# Fitting a nanobody to a cupin surface

How does a binder grip a surface that offers both exposed backbone and charged side chains? This site on a cupin type-2 domain-containing protein combines proline-rich loops with a helix bearing glutamate and arginine. Polar groups buried here need partners to replace the water they lose.

Target: MSVEHSKHVENPGTTPPQPKVEILASVPNAPIPDNAVATTVLITLPPGSAGSPPHRHSGPGFGYVVKGEMIFELEGEPERVIKAGETFWEPGGDVIHYQGANNLPDAETVYMATLLGVPGQPVLIPVSAEELEERRNRRAPRP

Starting nanobody: EVQLVESGGGLVQAGGSLRLSCVASGITIGDYPMAWYRQPPGNERDWVATIRGSGTYYADSVKGRFTVSRDNAKNTLYLQMNSLEPEDTATYYCWDHDYDIWGQGTLVTVSS

Every structure and binding verdict here comes from computation, not experiment. Numbering runs sequentially along each chain, without an antibody scheme. Substitutions are always in the binder, and each variant is compared with the working design, the best so far.

## Proline 33 to aspartate, arginine 52 to threonine

Pro33 grazes target Ala50 and Gln99; Arg52 lies against target Ile71 and hydrogen-bonds to Asn103. Which binds more tightly, variant or working design?

Prediction: the working design, by far. The variant finds no reliable placement, so contacts cannot explain the loss.

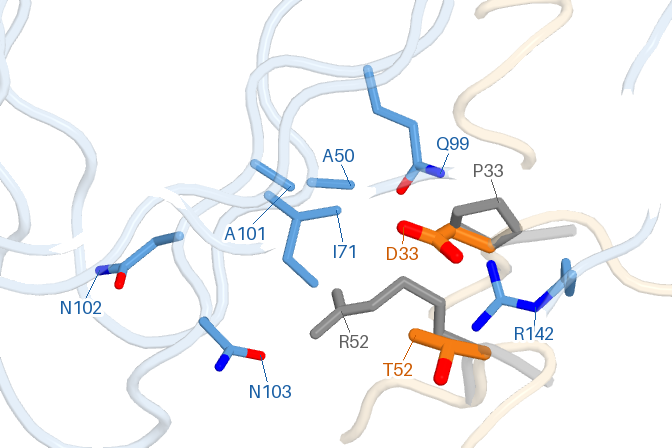
Overlay of proline 33 to aspartate and arginine 52 to threonine near target Ala50 and Ile71, with old side chains gray, new ones orange and target residues blue. The close-ups each come from a single predicted structure, whose polar contacts are dashed; the discussion ignores those that don't recur across predictions.

## Threonine 28 to glycine, aspartate 31 to isoleucine, histidine 97 to glutamate

Thr28's backbone bonds to target Arg136, Asp31 touches target Arg142, and His97 bonds to the backbone of target Ala50 and Ser52. Is binding better afterward?

Prediction: no, much worse, with no dependable pose. Glutamate may be a poor substitute for histidine, since it cannot normally donate hydrogen bonds.

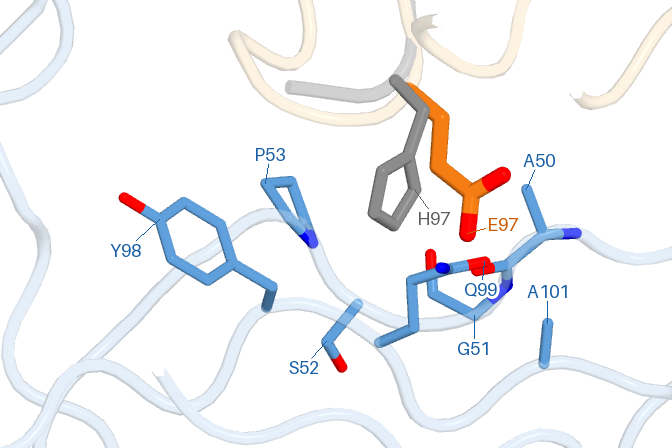
Overlay of histidine 97 to glutamate near target Ala50 and Ser52.

## Aspartate 100 to serine

Asp100 rests against target Pro53. Does serine strengthen or weaken binding?

Prediction: it weakens it. Serine keeps that contact, leaving the loss unexplained, though the negative charge may suit this arginine-bearing site.

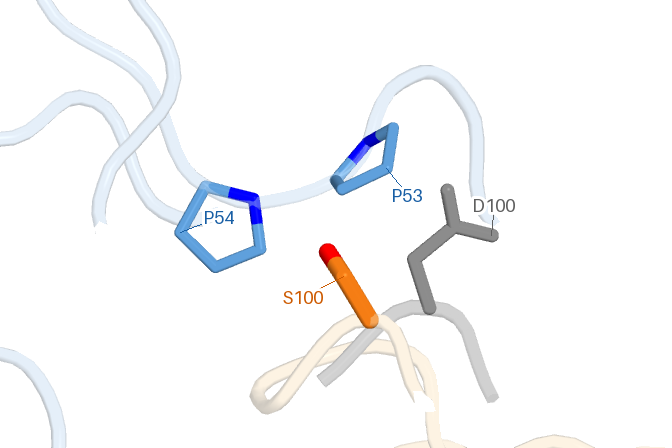
Aspartate 100 to serine beside target Pro53.

## Tyrosine 32 to phenylalanine, arginine 52 to glutamine, aspartate 98 to glycine

Tyr32 leans on target Arg139 and Arg142, Arg52 on target Ile71, and Asp98 forms a salt bridge with target Arg139. Which design binds more tightly?

Prediction: the working design. The variant docks differently, with Phe32 on target Val41 and Gln52 on target Pro122 and Val123, perhaps because several polar anchors disappear together.

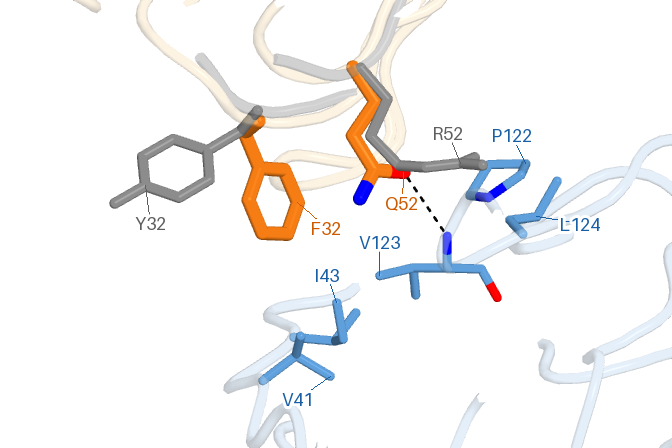
Overlay of arginine 52 to glutamine and tyrosine 32 to phenylalanine near target Val41 and Val123.

## Proline 33 to alanine

Pro33 only brushes target Ala50 and Gln99. Is binding better with alanine?

Prediction: better, yes, and this becomes the working design. Ala33 itself contributes little contact, but Tyr32 gains a hydrogen bond to target Arg139 and Lys63 a salt bridge to target Asp106. The benefit therefore seems indirect.

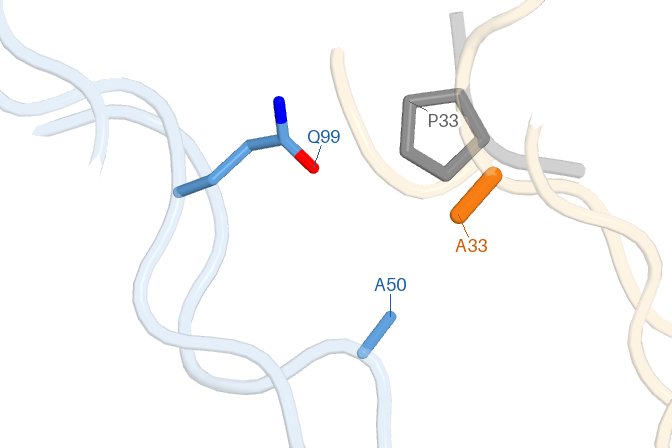
Proline 33 to alanine near target Ala50 and Gln99.

## Threonine 50 to glutamine

Thr50 hydrogen-bonds to the backbone of target Gly48. Does glutamine strengthen or weaken binding?

Prediction: it weakens it. The bond survives, but Trp47 leaves target Pro47 and Gly48, and Arg52 loses its bond to target Asn103. The longer side chain may displace its neighbors.

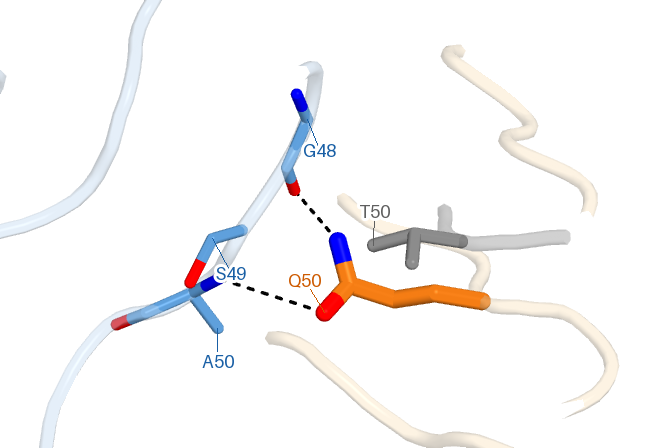
Threonine 50 to glutamine beside target Gly48.

## Isoleucine 27 to methionine, aspartate 31 to glycine, arginine 52 to glycine

Ile27 skims target Glu133, Asp31 meets target Arg142, and Arg52 reaches target Ile71, Asn102 and Asn103. Which design holds tighter?

Prediction: the working design, by a wide margin. Gly31 and Gly53 make backbone bonds to target Arg142, but Gly52 touches nothing steadily. Losing arginine's reach is a plausible cause.

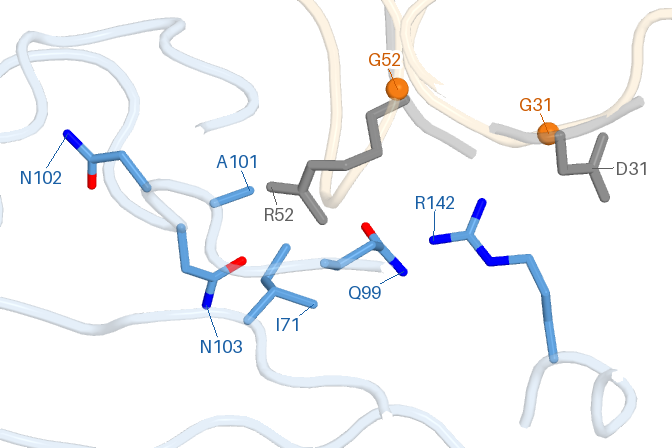
Arginine 52 and aspartate 31 to glycine near target Ile71, Asn103 and Arg142.

## Alanine 33 to proline, threonine 50 to isoleucine, tyrosine 57 to aspartate

Ala33 grazes target Ala50, Thr50 bonds to target Gly48, and Tyr57 covers target Gly48, Leu104 and Pro105. Is binding better afterward?

Prediction: yes, and all three carry forward. Ile50 nestles against target Ala50, while Asp57 and Trp47 touch target Pro105. Nonpolar contact may outweigh several lost polar bonds, although no substitution can claim sole credit.

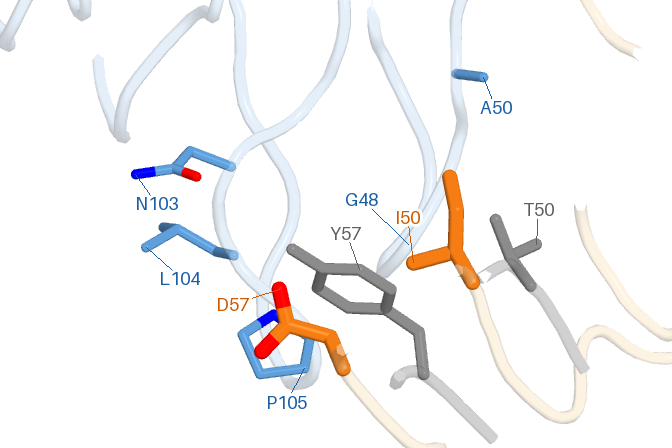
Tyrosine 57 to aspartate and threonine 50 to isoleucine near target Ala50 and Pro105.

## Aspartate 31 to glutamine, arginine 52 to tyrosine

Asp31 contacts target Arg142, and Arg52 target Ile71. Does this pair strengthen or weaken binding?

Prediction: it weakens it greatly. With no credible pose, the cause stays uncertain; a rigid ring may not fit where flexible arginine does.

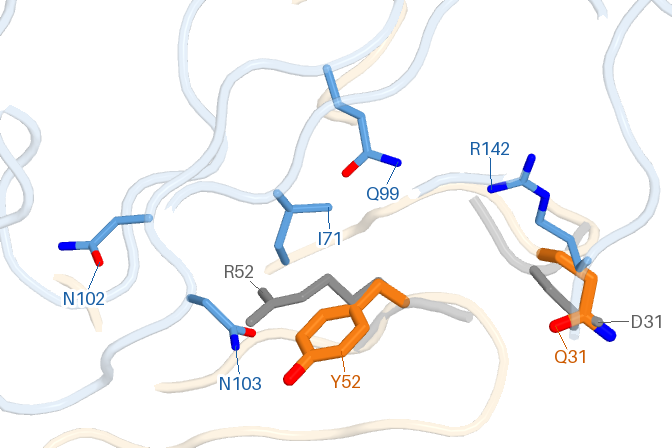
Overlay of arginine 52 to tyrosine and aspartate 31 to glutamine near target Ile71 and Arg142.

## Tyrosine 99 to tryptophan

Tyr99 lies along target Ala129, Leu132 and Glu133, hydrogen-bonding to the glutamate. Which ring binds more tightly?

Prediction: tyrosine. Tryptophan touches the same residues without the bond, and its bulk may fit this helix less well.

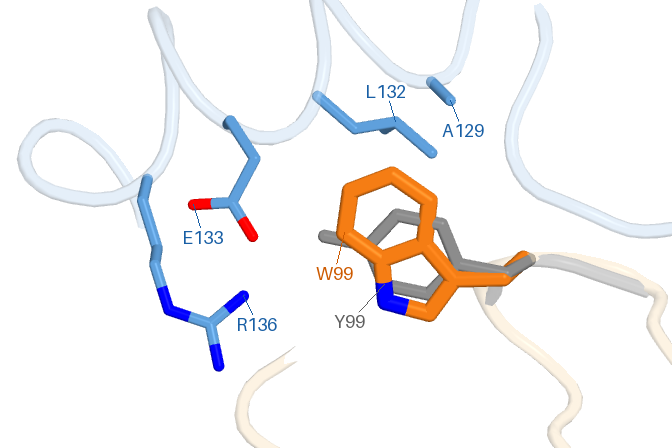
Tyrosine 99 to tryptophan beside target Ala129, Leu132 and Glu133.

## Aspartate 31 to tryptophan, aspartate 57 to valine, histidine 97 to isoleucine

Asp31 touches target Arg142, Asp57 target Pro105, and His97 the target loop from Ala50 to Pro53. Is binding better afterward?

Prediction: no, far worse, and the placement is unreliable. Isoleucine cannot reproduce histidine's bonds to the loop backbone, which may contribute.

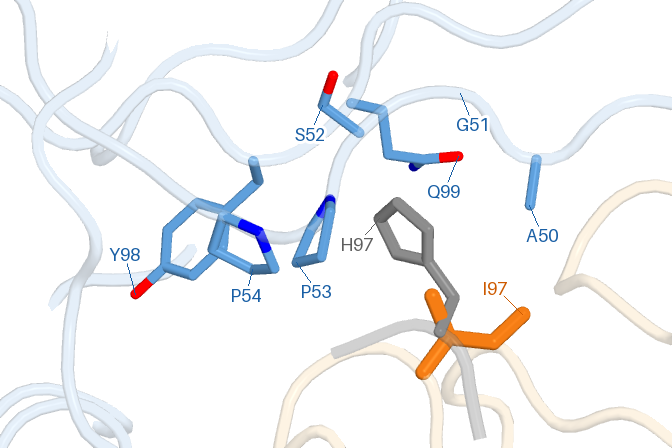
Histidine 97 to isoleucine near target Ala50, Ser52 and Pro53.

## Serine 54 to tyrosine

Ser54 scarcely reaches target Glu79. Does tyrosine strengthen or weaken binding?

Prediction: it weakens it sharply. Tyr54 merely brushes target Arg142. Such sparse contacts explain little, but this position may lack room for a ring.

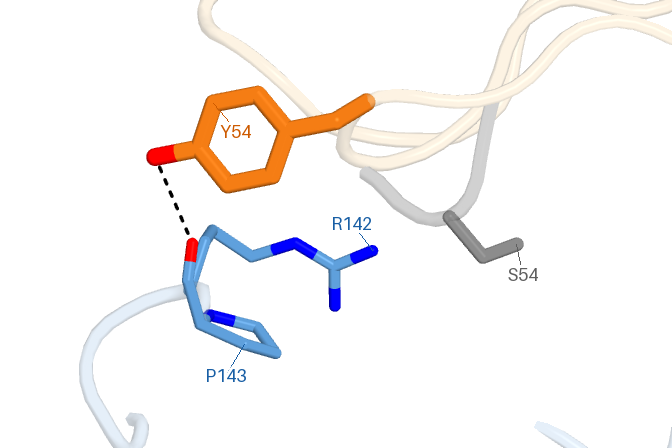
Overlay of serine 54 to tyrosine near target Arg142 and Pro143.

## Arginine 52 to threonine, tryptophan 95 to leucine

Arg52 rests on target Ile71, and Trp95 on target Ala50. Which design binds more tightly?

Prediction: the working design, by far. The variant shifts pose, putting Thr52 on target Pro122 and leaving Leu95 without a steady partner. Shrinking both probably removes support for the original fit.

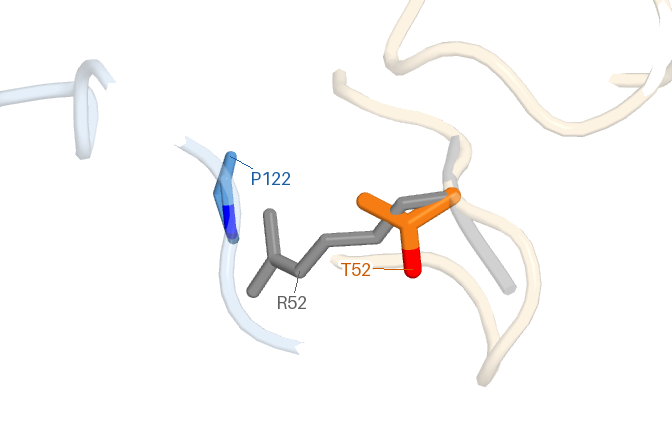
Overlay of arginine 52 to threonine near target Pro122.

## Tyrosine 32 to phenylalanine, isoleucine 50 to glutamate, arginine 52 to leucine

Tyr32 meets target Arg139 and Arg142, Ile50 target Ala50, and Arg52 target Ile71. Is binding better afterward?

Prediction: no, much worse. The binder relocates, with Glu50 bonding to the backbone of target Val123 and Leu124. Burying a charge against target Ala50 may disfavor the original pose.

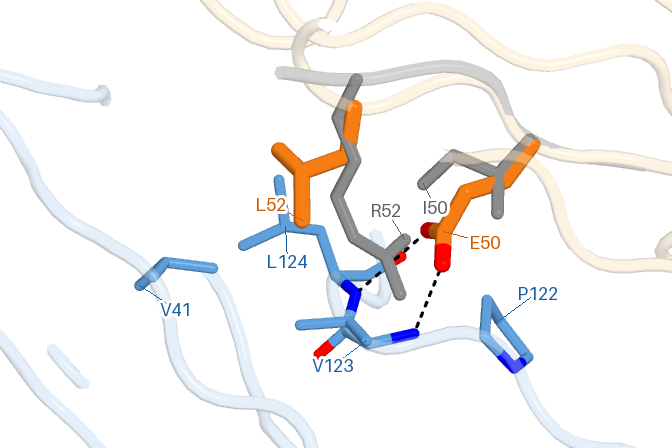
Overlay of isoleucine 50 to glutamate and arginine 52 to leucine near target Val41 and Val123.

## Isoleucine 50 to threonine, glycine 55 to arginine

Ile50 contacts target Ala50, while Gly55 has no stable partner. Does this pair strengthen or weaken binding?

Prediction: neither, so the working design stays. Arg55 hydrogen-bonds to target Asn103, but Thr50 only skims target Gly48. Gain and loss may cancel.

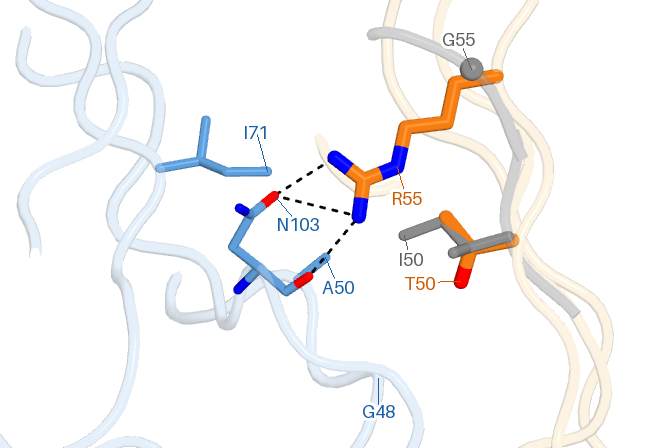
Glycine 55 to arginine and isoleucine 50 to threonine near target Gly48, Ala50 and Asn103.

## Glycine 55 to arginine, aspartate 57 to methionine

Gly55 still lacks a partner, and Asp57 touches target Pro105. Which design binds more tightly?

Prediction: the variant, which becomes the working design. Arg55 forms a salt bridge with target Glu79 and bonds to Asn103; Met57 lies across target Asn103 and Pro105. Asp31 also gains a salt bridge to target Arg142. Charge pairing and a less polar cover for proline probably both help.

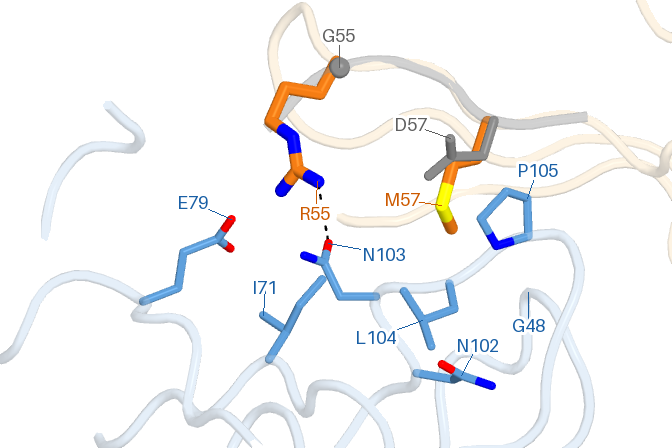
Aspartate 57 to methionine and glycine 55 to arginine near target Glu79, Asn103 and Pro105.

## Isoleucine 27 to phenylalanine, tyrosine 58 to leucine, aspartate 98 to glutamate

Ile27 and Tyr58 graze target Glu133 and Pro105, respectively; Asp98 touches target Pro54 and pairs with Arg139. Is binding better afterward?

Prediction: no, far worse. Glu98 keeps the salt bridge but leaves target Pro54, Phe27 and Leu58 make no steady contact, and Thr28 and Asp31 lose backbone bonds to the target. The binder's loops may be shifting.

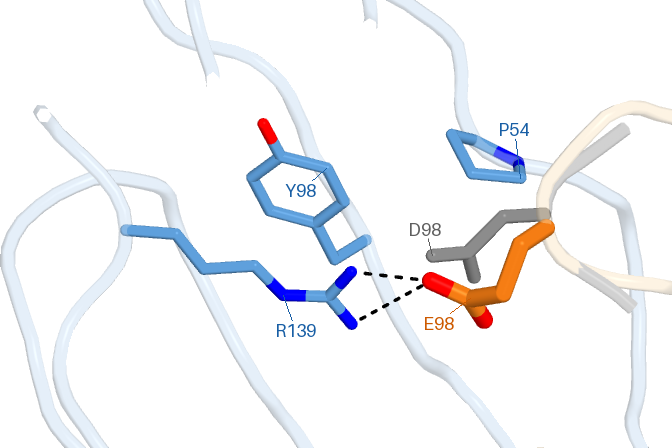
Aspartate 98 to glutamate near target Pro54 and Arg139.

## Isoleucine 27 to leucine, tyrosine 32 to glutamate, tyrosine 99 to histidine

Ile27 brushes target Glu133, Tyr32 meets target Arg136, Arg139 and Arg142, and Tyr99 lines the target helix. Do these substitutions strengthen or weaken binding?

Prediction: neither; the working design stays. Contacts dwindle, with His99 keeping only target Ala129, so they do not explain the tie. Attraction between Glu32 and the target arginines may compensate.

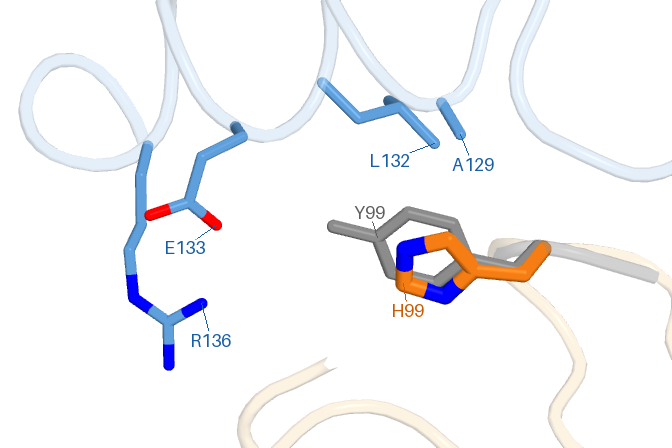
Tyrosine 99 to histidine near target Ala129, Leu132 and Glu133.

## What this target wants

The best design carries threonine 50 to isoleucine, glycine 55 to arginine and tyrosine 57 to methionine. It is predicted to bind far better than the start, with a confidently modelled interface.

Final nanobody: EVQLVESGGGLVQAGGSLRLSCVASGITIGDYPMAWYRQPPGNERDWVAIIRGSRTMYADSVKGRFTVSRDNAKNTLYLQMNSLEPEDTATYYCWDHDYDIWGQGTLVTVSS

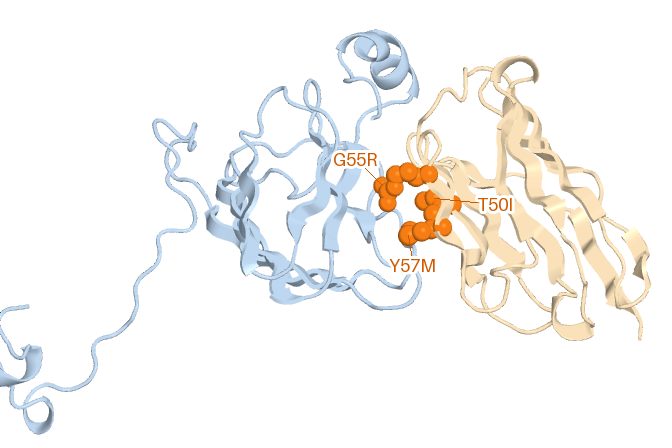
The final complex, with target pale blue, binder pale orange and side chains that differ from the start as orange spheres.

The predictions favor keeping Arg52 against target Ile71 and Gln99, and His97 bonded to the target's loop backbone. Every variant replacing either fares worse, though neither is changed alone. They also favor binder charges that match the surface: Asp31 for target Arg142, Asp98 for target Arg139 and Arg55 for target Glu79, with Asp100 retained beside target Pro53.

The favored nonpolar contacts put Ile50 and Trp95 near target Ala50, and Trp47 and Met57 on target Pro105. Tyr32 and Tyr99 make broad contacts but appear replaceable in combination. The single substitutions to avoid, by these predictions, are glutamine at binder position 50, tyrosine at 54, tryptophan at 99 and serine at 100.